The surface this binder covers, on a SnoaL-like domain-containing protein from Erythrobacteraceae, takes in one side of a helix, parts of several strands and the loops around them. The binder is a nanobody, and residues are numbered sequentially along each chain, not by an antibody scheme. All structures and binding changes here come from computation, with nothing measured in the lab.

Target sequence: MSTSNDPRDELAIRNLIARMAQTADRGTVDDYAPMLAPDARWIMPTGDPAVGPDAILDGVRARRAAGTAGPGSGTRHMITTTTVDVQGDSANALSYWLYLSTGTDPKILMTGVYTDTFRRDPAGWVFVQRISALE

Starting nanobody: QVQLQESGGGLVQAGGSLRLSCKASGITVSKSHVTWYRQAPGKERELVALIFFLGVTLTVDSVKGRFTISRDNVQNTVYLEMNNLKPEDTAVYYCNALSLRKEKVYWGQGTQVTVSS

Here is the predicted structure of the unmutated complex.
Amino acid sequence: MSTSNDPRDELAIRNLIARMAQTADRGTVDDYAPMLAPDARWIMPTGDPAVGPDAILDGVRARRAAGTAGPGSGTRHMITTTTVDVQGDSANALSYWLYLSTGTDPKILMTGVYTDTFRRDPAGWVFVQRISALE
Amino acid sequence: QVQLQESGGGLVQAGGSLRLSCKASGITVSKSHVTWYRQAPGKERELVALIFFLGVTLTVDSVKGRFTISRDNVQNTVYLEMNNLKPEDTAVYYCNALSLRKEKVYWGQGTQVTVSS
């Protein structure tokens, strides 16, 4: 039975955090949907929160249209130092991230922190909230 | 209402220089990521250079060392300085801006650059 101490929960959440970053870099917009709770919120360093999967995906589409993210953009999200705390059917994580250009002359473009919350749904863990801050 | 107005294009001989301008209204360039794209006839639009809101810049390898993107926050304008121009740089050049607040992208109408041999 799943408990707050089940190491499989932490591994699943760590993989979900990694998968979100890889989806941003190389996945389709539709690949985001199974990872998001119906009430998911994504809070950017500036502007209003994106509330619900539709608003979150609209933001993904805008960043891809601008050329700042996604396949062919020459950019990459690197999740680095991460902690995960599982409490029953809920979890929290704090991740440092680097956003960098790829290719022959890579640059660190931005750095920051994700503060993430998760819920266990019947099909598995999903993102409930991501707070993205520049640091 | 957001508007991006490109200017500074024209006809230039190979080896010459041009500076393109992307003047913004209704959006603040220092709170945006601003990108220059180009599209040659019969080709897909391609990214050329971009400037992030914090000021970091990227240029693609094909124009690295020849093109420089910059901005003037007082004039609310982003520039593309193009040196040592080649016939293959001939294209319509567009700017776009991603507003970080709205997470919405806006495009200019484009300016023609023609490089003769």

Each trial makes one replacement in the best design so far, initially the starting nanobody, and is compared with that design.

Q: What is Arg101Tyr, in the binder's CDR3, likely to do to binding?

A: Likely diminish it. Arg101 lies against the target's loop residue Gly47. With tyrosine there is no reliable pose, so contacts cannot explain the decline. Arginine stays.

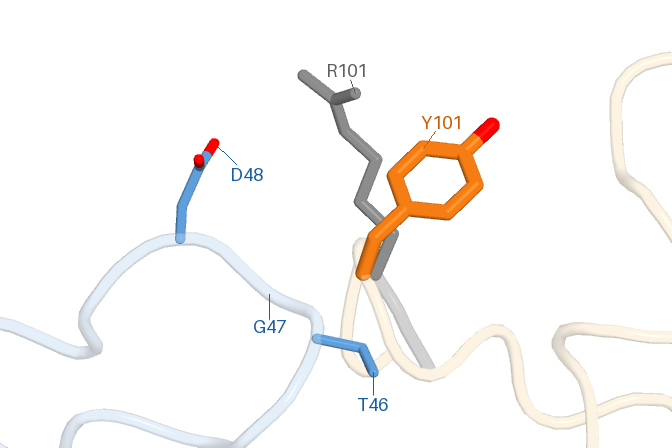
Arg101Tyr beside target Thr46, Gly47 and Asp48, with the old side chain gray, the new one orange and target residues blue. Here and below, any dashes link polar atoms that lie close in one sampled model; the description keeps to bonds found in a majority of the models.

Q: Would Leu98Tyr, also in CDR3, hurt how this binder sticks to the target?

A: Yes, it is predicted to hurt. Leu98 rests on Ala62, Arg63 and Ala66 of the target's helix. The tyrosine variant cannot be placed with confidence; perhaps its long, hydroxyl-tipped ring fits that patch poorly. Leucine stays.

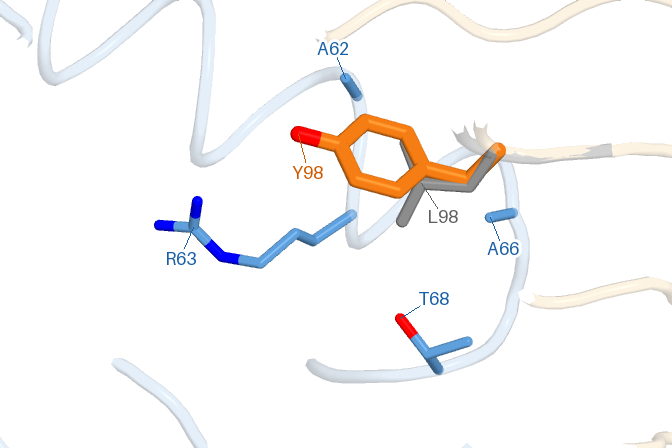
Leu98Tyr, laid onto the earlier pose, near target Ala62, Arg63 and Ala66.

Q: Should Asn96Leu, at the base of CDR3, be avoided?

A: No, it greatly boosts predicted binding and is carried forward. Asparagine only grazes the target's Ala65 and Ala66, whereas leucine settles against Ala66. An alanine's methyl group probably makes a better neighbor for hydrocarbon than for a polar amide. The binder's Phe52 also reaches the target's Met110. The gain comes even though binder Tyr37 loses its hydrogen bonds to the backbone of target Ala66 and Gly67, and binder Val105 leaves Ala66.

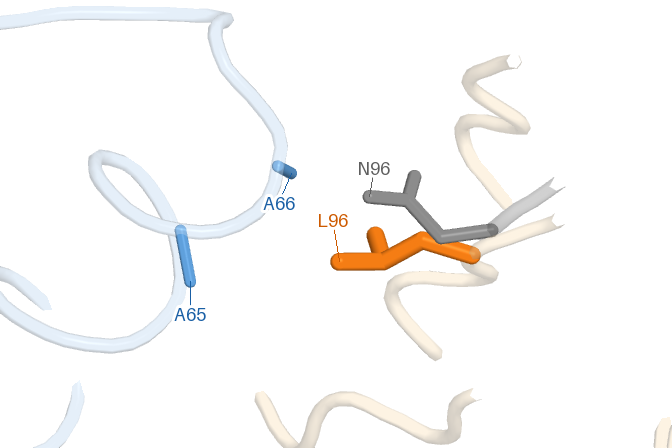
Asn96Leu beside target Ala65 and Ala66.

Q: Could you tell me whether Phe52Asn, in CDR2, improves affinity?

A: No, predicted affinity drops. Phenylalanine covers the target's Thr68, Tyr99, Leu109 and Met110, while asparagine just brushes Met110. The binder's Thr57 also loses a backbone hydrogen bond to target Lys107. A small polar group seems ill suited to this largely hydrophobic patch, so phenylalanine stays.

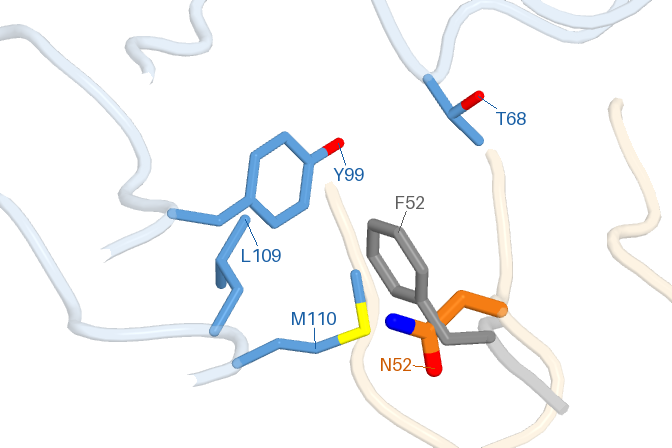
Phe52Asn among target Thr68, Tyr99, Leu109 and Met110.

Q: What is His33Phe, in CDR1, likely to do to binding?

A: Likely weaken it, so histidine stays. Both rings touch the target's Thr68. With phenylalanine, however, binder Phe52 loses Thr68, while binder Phe53 gains target Met110. The larger ring may disturb its neighbors, though the contacts give no firm explanation.

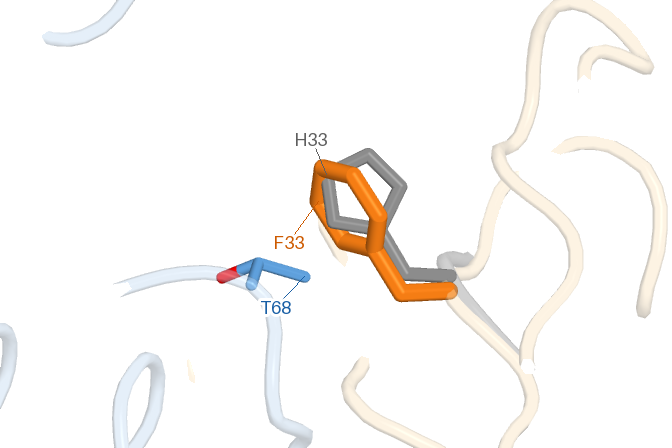
His33Phe next to target Thr68.

Q: Would Leu98Ile hurt the binder's hold on the target?

A: Yes, it is predicted to hurt badly, and leucine stays. Isoleucine meets the same target residues, Ala62, Arg63 and Ala66. Elsewhere, binder Phe52 loses target Met110, and binder Glu103 gains contact with target Met44 and Arg63. These shifts hardly account for so large a fall. Branching closer to the backbone may alter how CDR3 sits.

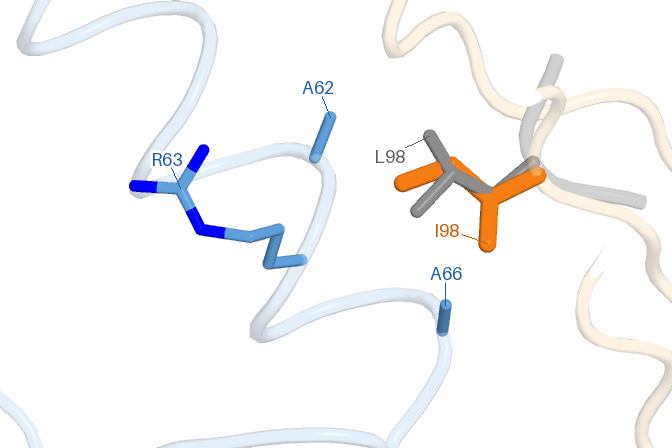
Leu98Ile against target Ala62, Arg63 and Ala66.

Q: Should Thr35Asn, in CDR1, be avoided?

A: Yes, predicted binding drops sharply, so threonine stays. Either side chain hydrogen-bonds to the backbone of the target's Ala66, and the binder's Tyr37 even regains its bond there. But binder Leu47 and Leu50 come away from target Gly67 and Thr68, respectively. The longer amide may keep its hydrogen bond at the expense of the close fit nearby.

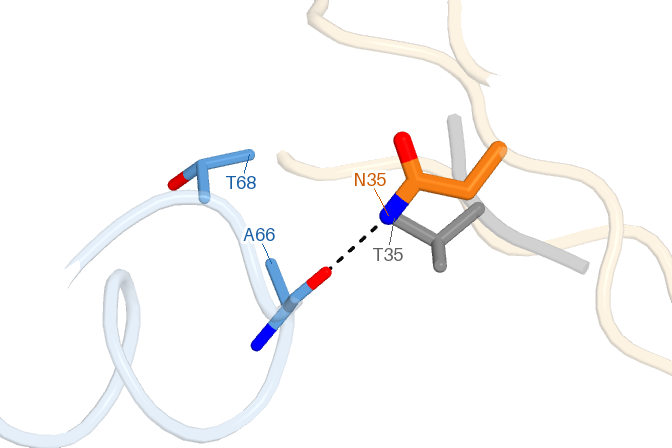
Thr35Asn near target Ala66 and Thr68.

Q: Can you tell me whether Leu96Tyr improves affinity?

A: No, predicted affinity falls steeply. Leucine sits against the target's Ala66, and with tyrosine no trustworthy pose emerges. The ring is plausibly too bulky for the space beside the helix. Leucine is kept.

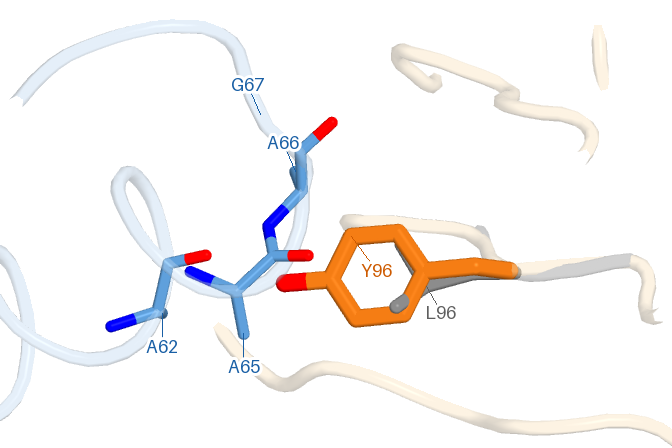
Leu96Tyr, laid onto the earlier pose, near target Ala62, Ala65, Ala66 and Gly67.

Q: What is Leu58Asp, in CDR2, likely to do to binding?

A: Likely diminish it. Leucine touches the target's Ser101 and Leu109; aspartate gives up both and touches target Lys107 instead. Binder Asp61 gains a hydrogen bond to target Thr104, but binder Leu47 and Leu50 lose target Gly67 and Thr68. A short, charged side chain probably covers these strands poorly. The replacement is dropped.

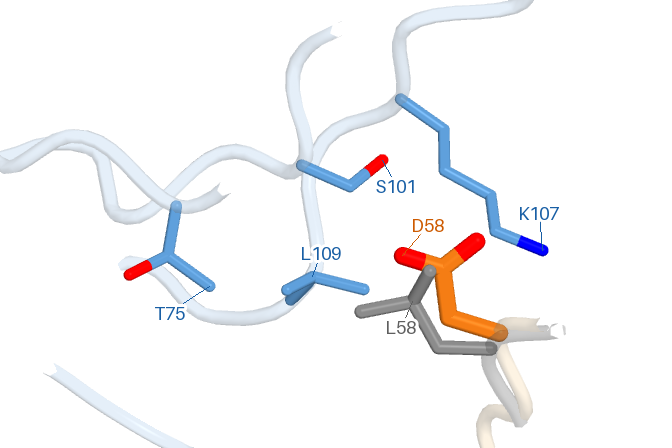
Leu58Asp near target Thr75, Ser101, Lys107 and Leu109.

Q: Would Leu98Phe hurt how the binder sticks?

A: Yes, it is predicted to hurt. Phenylalanine keeps leucine's contacts with the target's Ala62, Arg63 and Ala66, so they leave the decline unexplained. Taken with isoleucine, this suggests that shape matters here as well as hydrophobicity. Leucine remains.

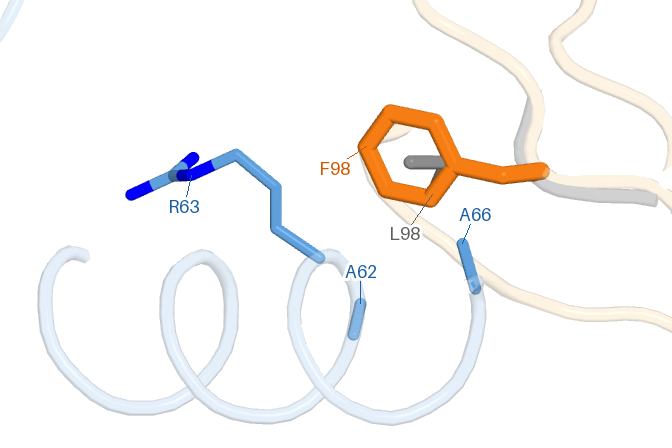
Leu98Phe against target Ala62, Arg63 and Ala66.

Q: Should Leu96Ala be avoided?

A: Yes, modelled binding drops a long way. Leucine reaches the target's Ala66, but alanine makes no lasting contact with the target. Binder Tyr37 recovers its hydrogen bond to the backbone of target Gly67, and binder Val105 returns to Ala66, without making up the loss. The position seems to need a mid-sized nonpolar side chain, and leucine stays.

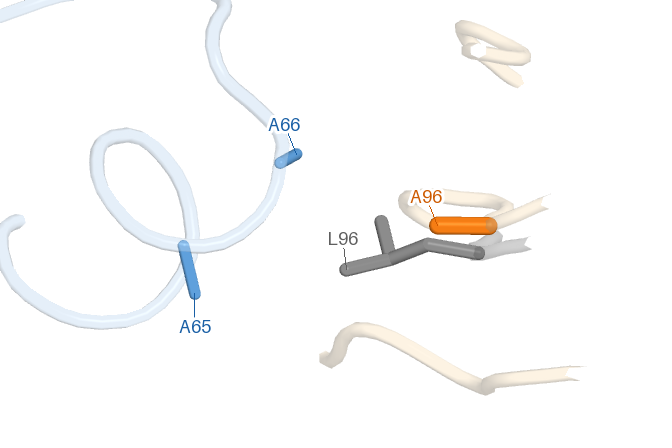
Leu96Ala beside target Ala65 and Ala66.

Q: Could you tell me whether Leu98Asp improves affinity?

A: No, predicted affinity drops heavily, and leucine stays. In place of leucine's seat on the target's Ala62, Arg63 and Ala66, the variant has no dependable pose. Arg63 might look like a partner for aspartate, but burying a charge against the alanines is probably costly.

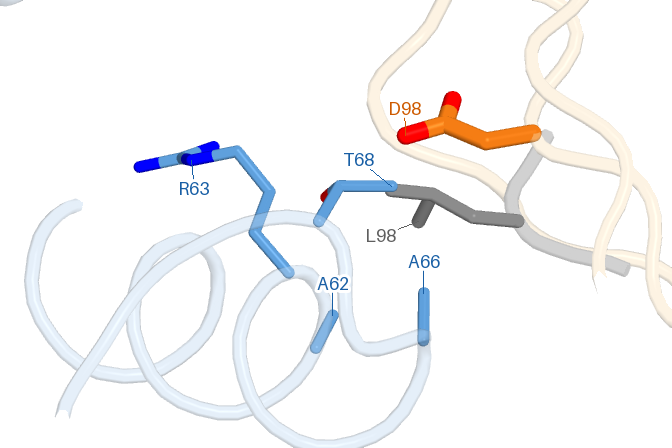
Leu98Asp, laid onto the earlier pose, near target Ala62, Arg63 and Ala66.

Q: What is Leu58His likely to do to binding?

A: Likely enhance it, and this becomes the best design so far. Histidine keeps leucine's contacts with the target's Ser101 and Leu109, extends to its Gly74 and Thr75, and hydrogen-bonds to the backbone of its Ser73. A flat ring with polar nitrogens seems well matched to a site where strand meets loop. Nearby, binder Leu47 shifts from target Gly67 to Ser73, and binder Asp61 bonds to the backbone of target Thr104.

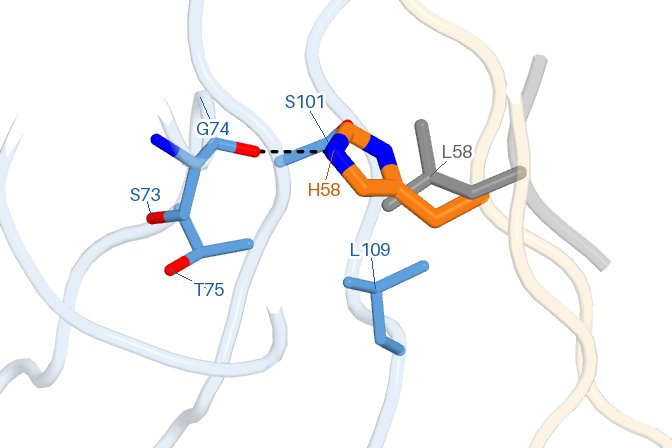
Leu58His among target Ser73, Gly74, Thr75, Ser101 and Leu109.

Q: Would Phe52Leu hurt the binder's hold?

A: No, likely no real effect, and phenylalanine is retained. Of the target's Thr68, Tyr99, Leu109 and Met110, leucine keeps only Met110, and binder His58 loses target Gly74 and Thr75. The thinner contacts do not explain the steady result. Given the decline with asparagine, hydrophobic character may matter more here than the ring itself.

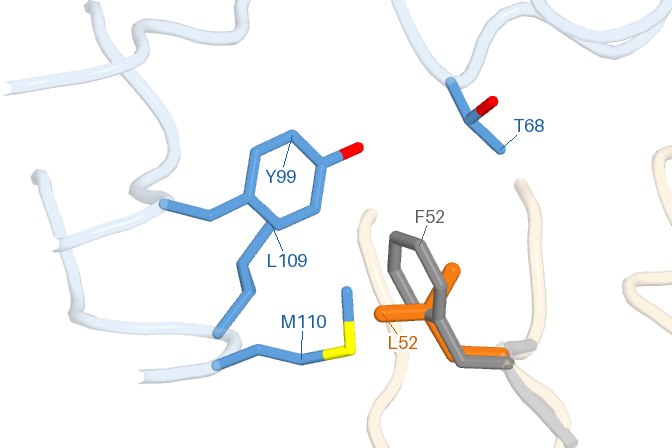
Phe52Leu among target Thr68, Tyr99, Leu109 and Met110.

Q: Should Arg101Pro be avoided?

A: No, it boosts predicted binding and is carried forward. By now arginine only skims the target's Gly47 and Asp48. Proline nestles against both, and its backbone hydrogen-bonds to that of Asp48. The binder's Lys102 gains a salt bridge to the same aspartate, although binder Phe53 leaves target Leu134. Proline restricts the backbone and may hold CDR3 in a shape that fits this loop, which tyrosine would not do.

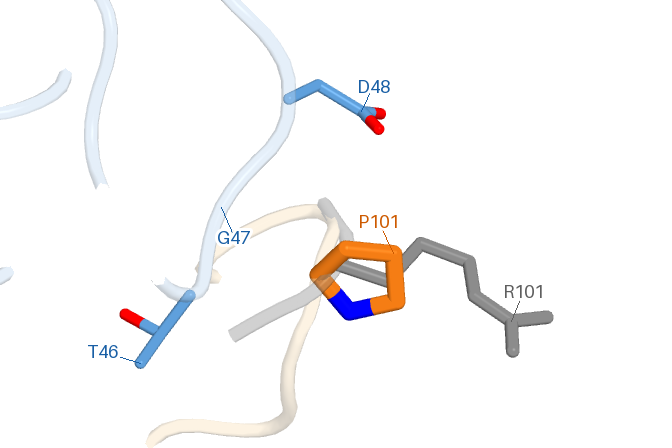
Arg101Pro beside target Thr46, Gly47 and Asp48.

Q: Can you tell me whether His58Gly improves affinity?

A: No, predicted affinity falls sharply, so histidine stays. Having no side chain, glycine gives up the hydrogen bond to the target's Ser73 and the contacts with its Gly74, Thr75, Ser101 and Leu109. Binder Tyr37, Leu47 and Leu50 also lose contacts with the target's loop, suggesting that histidine helps seat its neighbors.

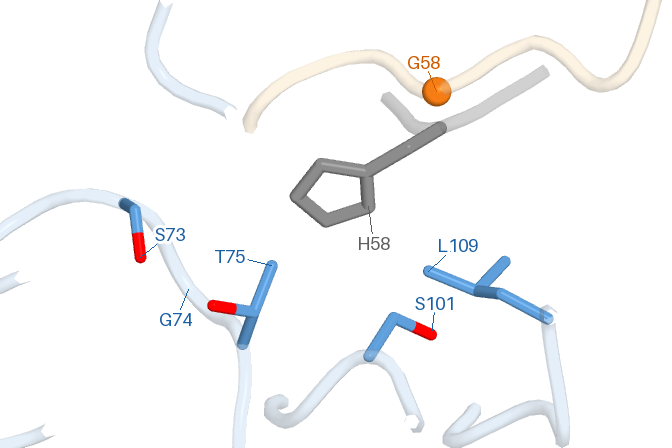
His58Gly near target Ser73, Gly74, Thr75, Ser101 and Leu109.

The best design overall carries Asn96Leu, Leu58His and Arg101Pro. It is predicted to bind far better than the starting nanobody, and its interface is modelled with confidence.

Final nanobody: QVQLQESGGGLVQAGGSLRLSCKASGITVSKSHVTWYRQAPGKERELVALIFFLGVTHTVDSVKGRFTISRDNVQNTVYLEMNNLKPEDTAVYYCLALSLPKEKVYWGQGTQVTVSS

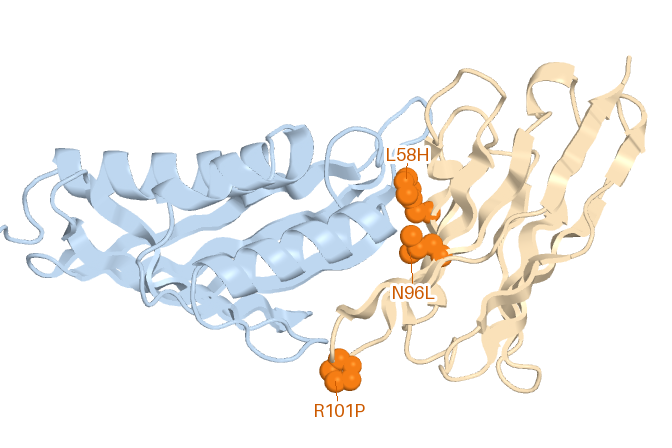
The whole final complex, with the target pale blue, the binder pale orange and side chains that differ from the start as orange spheres.

Against the target's alanine-rich helix, the predictions favor leucine at binder positions 96 and 98. Polar, tiny or bulky alternatives fare worse at 96, and at 98 even isoleucine is no substitute. Around the target's Ala66 and Thr68, they favor keeping the binder's Thr35 and His33.

Over the target's strands, they favor a hydrophobic side chain at binder position 52, either phenylalanine or leucine, and histidine at 58, where it both covers the surface and bonds to the backbone of target Ser73. At the target's Gly47 and Asp48, they favor proline at binder position 101, with Lys102 alongside to pair with the aspartate.

The changes to avoid, by these predictions, are aromatic rings at binder positions 96, 98 and 101, aspartate at 58 or 98, asparagine at 35 or 52, phenylalanine at 33, and cutting away the side chain at 58 or 96.